# Shaping a nanobody against an XRE family regulator

How can a binder grip a surface where charged, greasy and bare backbone groups sit side by side? The target, an XRE family transcriptional regulator from Bacillota, posed that problem at a loop (Gly13, Tyr14, Thr15) between two helices. One helix presented Val10, Glu11 and Met12, the other Glu18, Lys21 and Leu22, with Lys53 nearby.

Target sequence: MKKSLSEARVEMGYTQDEMSKLLKIGISTYNQYETGARNVPAEIVDEISRILKIEKSEFFLPTKFTISKLKAS

Starting nanobody: QVQLQESGGGLVQAGGSLRLSCAKSGRSSSIIRMGWFRQAPGKEREFVAAINIEVDTTNYADSVKGRFTILRDKGMNTAYLQMNSLEPEDTAVYYCAAGRFTPDNITKKVFWGQGTQVTVSS

The predicted pose of the binder on its target:
């Protein structure tokens, strides 16, 4: 299963605050990217891939439906 | 290939100050954070302070906030821990750490120094 953005970030050792600083965005905006409350612009996806050293194909950006599937028991 | 060399430990009286240094030699893409952990006899190794070397964010254990300051020197790959207002409870072996750890998560490979003793007498 592909990693969520949150899982990829934690695996690479970054805090959300550090991601927001590296991406030059607000921390609330970054949090919304991880929760799926806000769409991630293509340019930011490219930067995330570079920062986390992970191919775009190896992680997903959660949505409400994606979050429900990850929580299924 | 990555090696960490601590220095600056020693014996100091309560209320005194010490500065620890940690020099990193070698390179690894797995290093974004340098920091310090400590271990007192009979206790588990605990987090003290860390700095992200890409963005210079810092984190401190509650027990050292306001007394300890972590710094780094970009040109020398060296981290420093300035320890002020030392208390006997700060007595421990202090280990430099480098890697992708966070204060409460050491699930990735972490490079460790050999440790330096800090002893605070009353």
């Amino acid at each position: 299963m592909k990693k969520s953005l949150s899982e990829a970030r934690v695996e690479m050792g970054y805090t959300q605050d550090e991601m927001s600083k590296l991406l030059k965005i607000g921390i609330s905006t970054y949090n919304q990217y991880e929760t799926g409350a806000r769409n991630v612009p293509a340019e930011i996806v490219d930067e995330i891939s570079r920062i986390l050293k992970i191919e775009k194909s190896e992680f997903f950006l959660p949505t409400k439906f994606t979050i429900s599937k990850l929580k299924a028991s | 290939q990555v090696q960490l060399q601590e220095s600056g430990g020693g014996l100091v009286q309560a209320g005194g100050s010490l500065r620890l240094s940690c020099a990193k030699s070698g390179r690894s893409s797995s290093i974004i954070r340098m920091g310090w952990f400590r271990q007192a006899p009979g206790k588990e190794r605990e987090f003290v302070a860390a700095i992200n070397i890409e963005v210079d964010t810092t984190n401190y254990a509650d027990s050292v906030k306001g007394r300890f300051t972590i710094l780094r020197d970009k040109g020398m790959n060296t981290a420093y821990l300035q320890m002020n207002s030392l208390e006997p409870e700060d007595t421990a072996v202090y280990y430099c750490a480098a890697g992708r750890f966070t204060p409460d998560n050491i699930t990735k490979k972490v490079f460790w120094g050999q440790g330096t003793q800090v002893t605070v007498s009353s």

Residues are numbered sequentially along each chain, without an antibody numbering scheme. Every structure and binding effect here was computed, not measured, and is at best a plausible estimate. Each variant was built on the running best and compared with it.

## 1. I32Y and N52L

In the binder's CDR1, Ile32 rested against the target's Gly13 and Tyr14, while Asn52 in CDR2 hydrogen-bonded to the target's Glu18. The variant was predicted to bind far worse and could not be placed reliably. Added bulk or the loss of a polar partner for Glu18 may have been responsible.

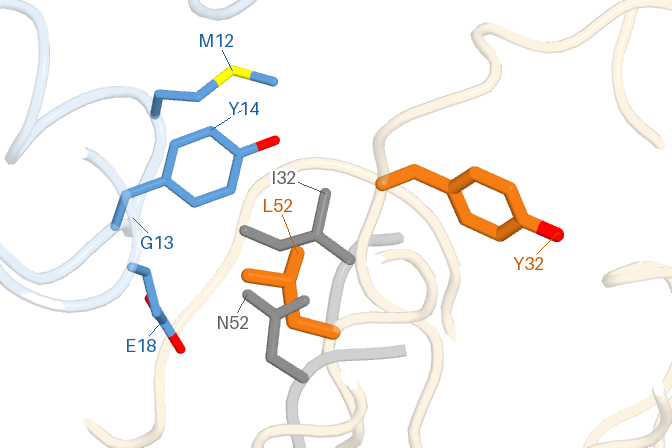
I32Y and N52L near the target's Gly13, Tyr14 and Glu18, with old side chains gray, new ones orange and target residues blue. Only one of the repeated predictions is pictured each time, with dashes for its possible hydrogen bonds; the discussion ignores those that don't recur across predictions.

## 2. E54Q and K108P

Binder Glu54 hydrogen-bonded to the target's Tyr14, and Lys108 in CDR3 lay against its Glu11. Predicted binding was essentially unchanged, so the starting design stayed. Gln54 kept the hydrogen bond, which apparently needed no charge, while Pro108 made no lasting contact.

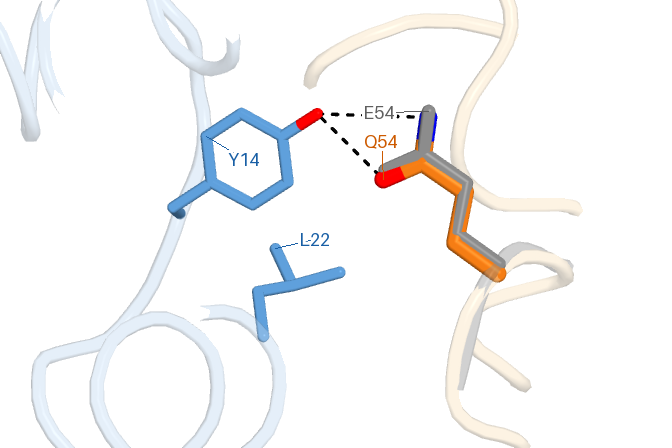
E54Q beside the target's Tyr14 and Leu22.

## 3. E54D and R100L

These mutations shortened the binder's Glu54, partner of target Tyr14, and replaced Arg100, which lay along target Met12 and hydrogen-bonded to its backbone. The prediction was for far worse binding, with no dependable pose. Aspartate has less reach and leucine's side chain cannot hydrogen-bond, so either could have contributed.

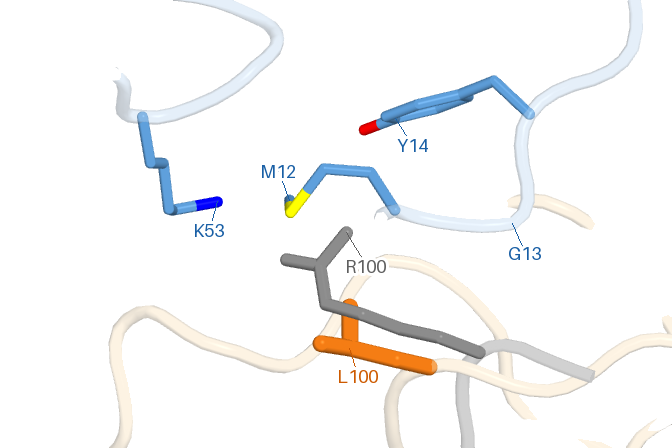
R100L near the target's Met12, Gly13, Tyr14 and Lys53.

## 4. I32V and V55L

Binder Ile32 covered the target's Gly13 and Tyr14, and Val55 touched its Glu18 and Leu22. This pair was predicted to bind worse. Leu55 kept the same neighbors, but Val32 no longer reached Tyr14. Although binder Thr102 gained contact with target Thr15, Arg100 lost its hydrogen bond to Met12 and other contacts loosened. The smaller residue at 32 may have seated the binder less well.

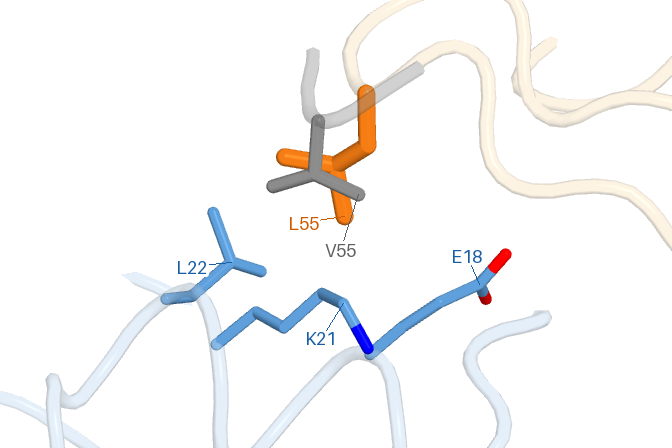
V55L beside the target's Glu18, Lys21 and Leu22.

## 5. I32W and R33Y

Beside Ile32 and its contacts with target Gly13 and Tyr14, binder Arg33 hydrogen-bonded to the Gly13 backbone and formed a salt bridge with Glu18. With both positions aromatic, the variant was predicted to bind far worse, and its placement was uncertain. The rings may have crowded the target loop, and tyrosine could not supply the positive charge.

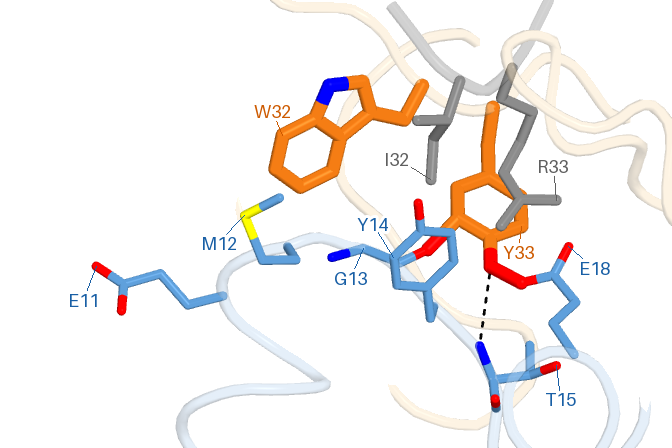
I32W and R33Y near the target's Gly13, Tyr14 and Glu18.

## 6. R33K and V55L

Binder Arg33 linked the target's Gly13 backbone and Glu18, while Val55 sat against Glu18 and Leu22. The variant was predicted to bind better and became the running best.

Lys33 preserved the hydrogen bond and salt bridge, and the longer Leu55 also reached target Lys21. In CDR3, Thr102 settled against target Tyr14 and Thr15, and Asn105 against Val10. Meanwhile, binder Glu54 left Tyr14 and Thr57 lost its hydrogen bond to Glu18. Broader packing may have outweighed those losses, but neither mutation could be credited alone.

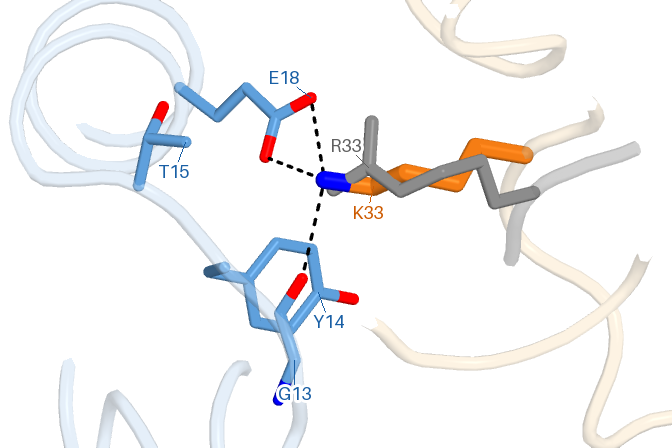
R33K beside the target's Gly13, Tyr14, Thr15 and Glu18.

## 7. R100K and F101V

Binder Arg100 held target Met12 through packing and a backbone hydrogen bond, though it sat near the like-charged Lys53. Phe101 only grazed target Gly13. Far worse binding was predicted, and no trustworthy pose emerged. Lysine may have been a poor substitute for arginine's broad tip, or the phenyl ring may have supported CDR3.

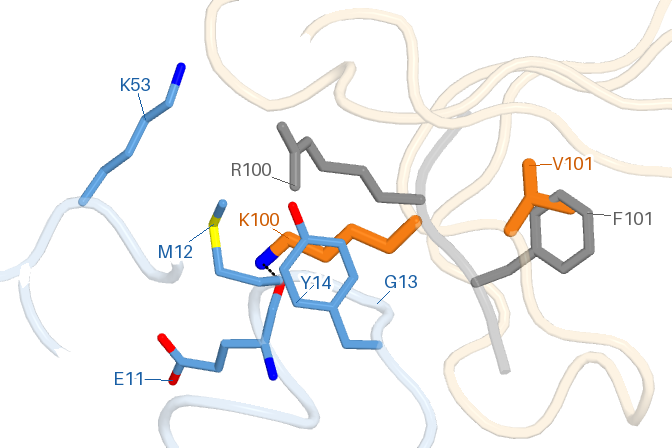
R100K and F101V near the target's Met12, Gly13 and Lys53.

## 8. K33H and R100T

Binder Lys33 engaged the target's Gly13 and Glu18, and Arg100 its Met12. This variant was predicted to bind far worse and had no well-defined placement. Both replacements were shorter and largely uncharged, so they probably could not reproduce those interactions.

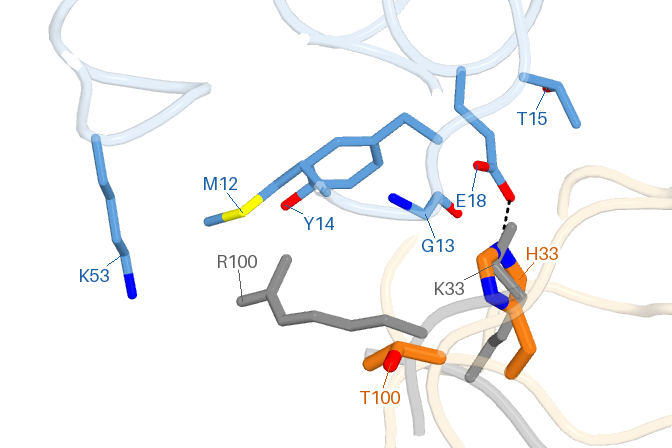
K33H and R100T near the target's Met12, Gly13 and Glu18.

## 9. T107V

The binder's Thr107 leaned against the target's Glu11. Exchanging its hydroxyl for a methyl group was predicted to make binding worse. Val107 kept the contact, so the contacts left the result unexplained, although a hydroxyl may be more comfortable beside a carboxylate.

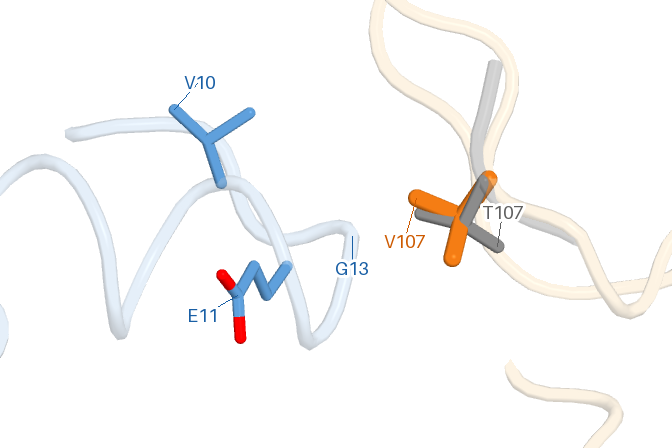
T107V beside the target's Val10, Glu11 and Gly13.

## 10. N52P

Binder Asn52 touched and hydrogen-bonded to the target's Glu18. The proline variant was predicted to bind far worse, with no reliable pose. Proline removes the hydrogen-bond donor and constrains the backbone, and this particular design may have tolerated that poorly.

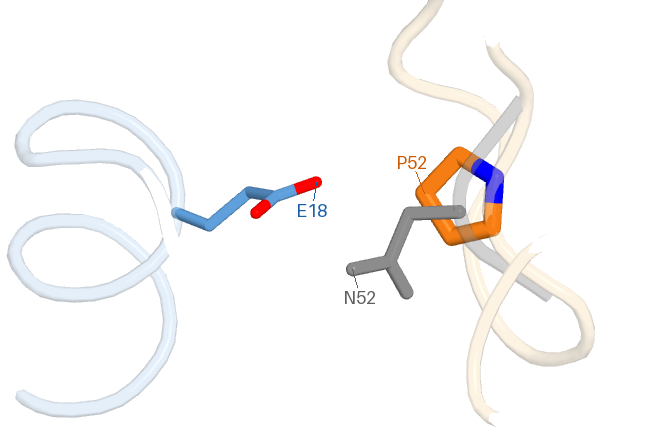
N52P beside the target's Glu18, with the variant laid onto the earlier design's pose.

## 11. N105H

In CDR3, Asn105 lay against the target's Val10 and hydrogen-bonded to its backbone. Histidine gave better predicted binding and was carried into the running best. His105 kept the packing without the hydrogen bond, perhaps because its flat ring made a better cover for the nonpolar valine.

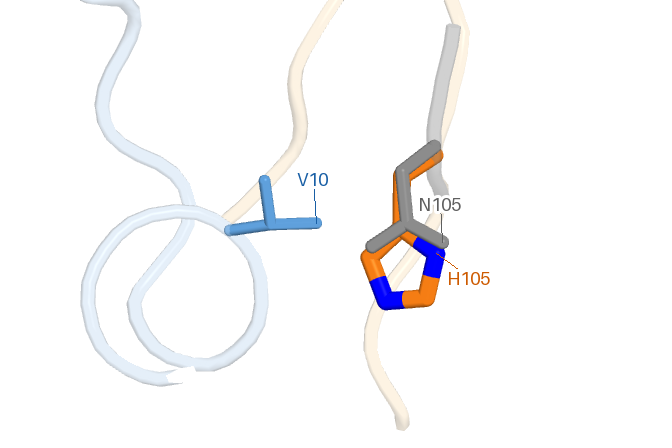
N105H beside the target's Val10.

## 12. E54F and P103I

By now binder Glu54 only brushed target Leu22, and Pro103 made glancing contact with target Thr15. The variant was predicted to bind worse. Neither new side chain found a steady partner. Binder Thr57 regained its hydrogen bond to Glu18, but Leu55 lost Lys21 and Thr102 lost Tyr14. The added hydrophobic surface seemed to unsettle nearby packing without supplying any.

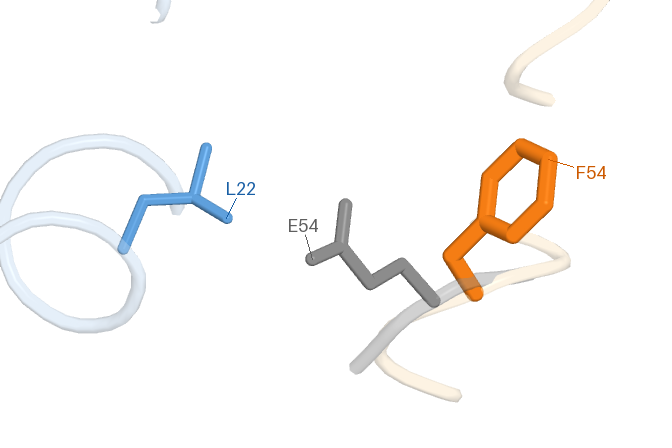
E54F near the target's Leu22.

## 13. R100K and T102Q

Binder Arg100 gripped target Met12, while Thr102 nestled against Gly13, Tyr14 and Thr15. Predicted binding was far worse, and the complex could not be modelled with confidence. Glutamine may have been too long for that close fit, though R100K was also present in variant 7 and remained a suspect.

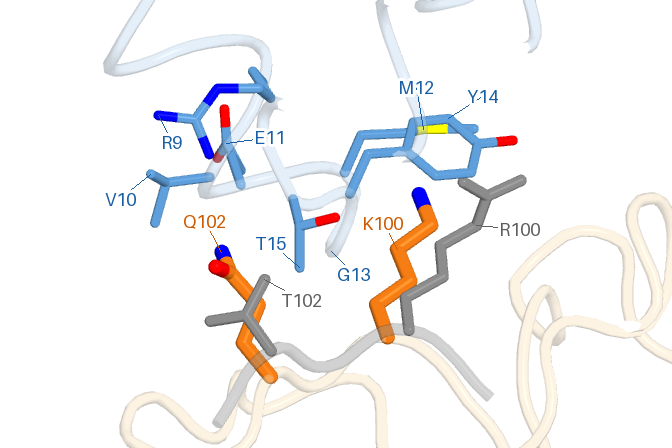
R100K and T102Q along the target's Arg9 to Thr15.

## 14. T57I and F101I

Binder Thr57 touched the target's Lys21, and Phe101 skimmed its Gly13. The result was far worse predicted binding. Ile57 reached both Glu18 and Lys21, Ile101 still skimmed Gly13, and Thr102 lost target Thr15. These modest shifts hardly explained the drop. As in variant 7, removing Phe101 may have disturbed CDR3 itself.

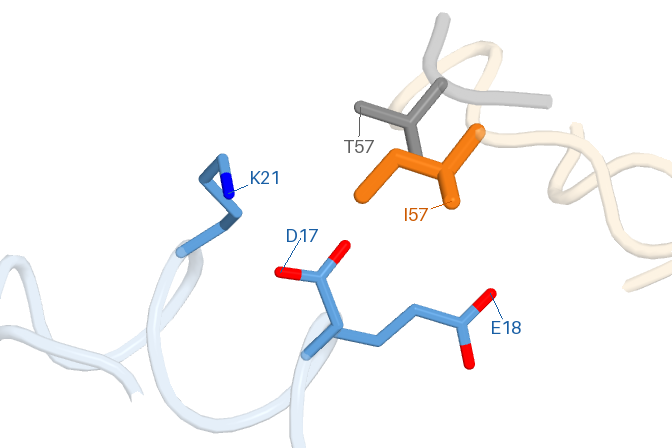
T57I beside the target's Asp17, Glu18 and Lys21.

## 15. N52P and K108P

Binder Asn52 still hydrogen-bonded to target Glu18, whereas Lys108 no longer had a steady target contact. The double proline variant was predicted to bind better and took over as the running best. Pro52 rested against Glu18 without the hydrogen bond, and Pro108 formed no stable contact.

The contacts did not explain the gain, although prolines can stiffen loops in a useful shape. N52P alone had fared far worse in variant 10, so its effect seemed to depend on Pro108, His105 or both.

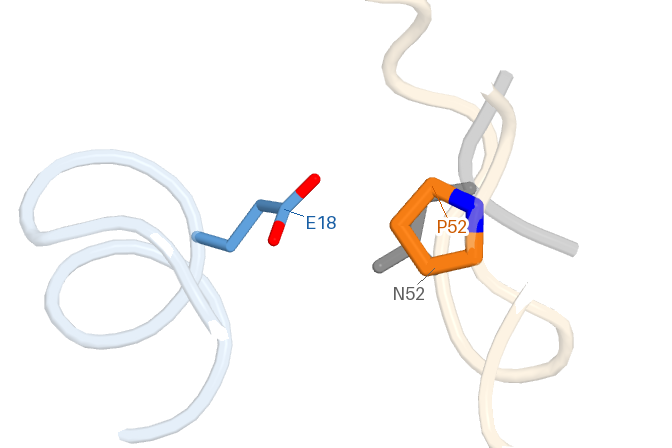
N52P beside the target's Glu18.

## 16. R100L

At this stage, binder Arg100 lay against target Met12 without its earlier hydrogen bond. The leucine variant was predicted to bind worse. Leu100 still touched Met12, suggesting that a greasy contact was not enough and that arginine's length or polar tip mattered.

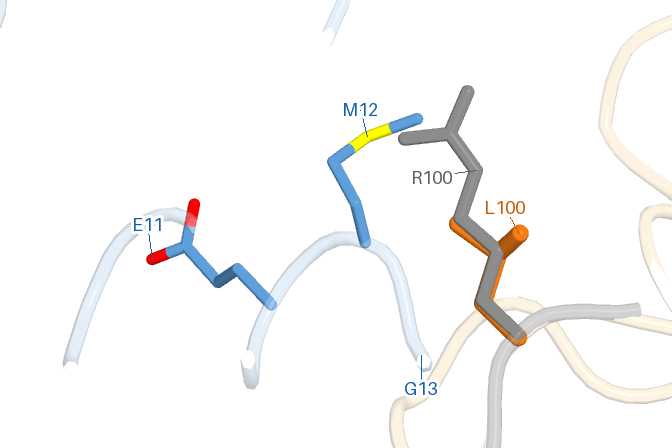
R100L beside the target's Glu11, Met12 and Gly13.

## 17. I32R

Binder Ile32 still sat on the target's Gly13 and Tyr14. With arginine there, the variant was predicted to bind far worse. Arg32 kept Tyr14 but left Gly13, extending to Met12 and the target's Lys53. Charge repulsion from that lysine and a poorer fit over the loop were likely causes.

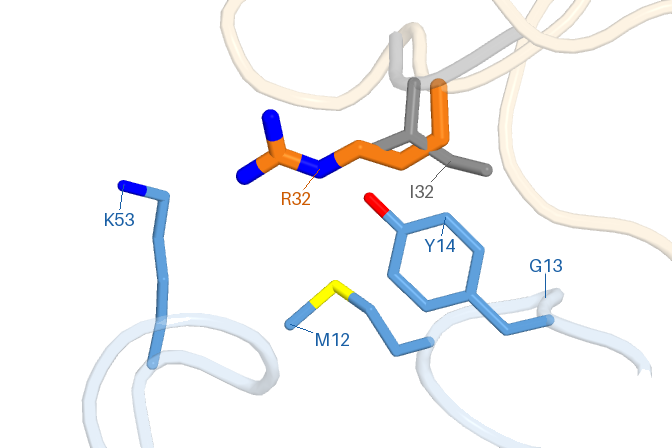
I32R near the target's Met12, Gly13, Tyr14 and Lys53.

## The final design

Variant 15 was the overall best, carrying R33K, N52P, V55L, N105H and K108P. It was predicted to bind far better than the starting nanobody, with moderate confidence in the modelled interface.

Final sequence: QVQLQESGGGLVQAGGSLRLSCAKSGRSSSIIKMGWFRQAPGKEREFVAAIPIELDTTNYADSVKGRFTILRDKGMNTAYLQMNSLEPEDTAVYYCAAGRFTPDHITPKVFWGQGTQVTVSS

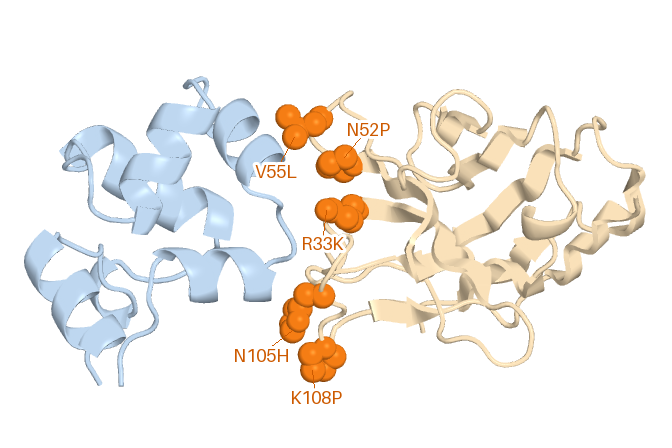
The whole final complex, with the target pale blue, the binder pale orange and side chains that differ from the start as orange spheres.

## What this target wants from a binder

The predictions favored a close fit over the target's Gly13 to Thr15 loop, provided by a medium-sized hydrophobic residue at binder position 32 (Ile) and a small one at 102 (Thr), with Pro103 alongside. They also favored a long, positive side chain at 33 (Lys) to join the Gly13 backbone to Glu18.

On one flank, the preferred binder set Leu55 across the target's Glu18, Lys21 and Leu22, with Thr57 against Lys21. On the other, it placed Arg100 along Met12, the His105 ring on Val10 and the polar Thr107 beside Glu11. Pro52, against Glu18, was favored only in the company of Pro108 and His105.

The predictions argued most directly against arginine at 32, near the target's Lys53, and against leucine at 100 or valine at 107. With less certainty, because the mutations came in pairs, they also discouraged resizing residue 32, removing the charge at 33, lengthening 102, replacing Phe101 and adding hydrophobic bulk at 54, 57 or 103.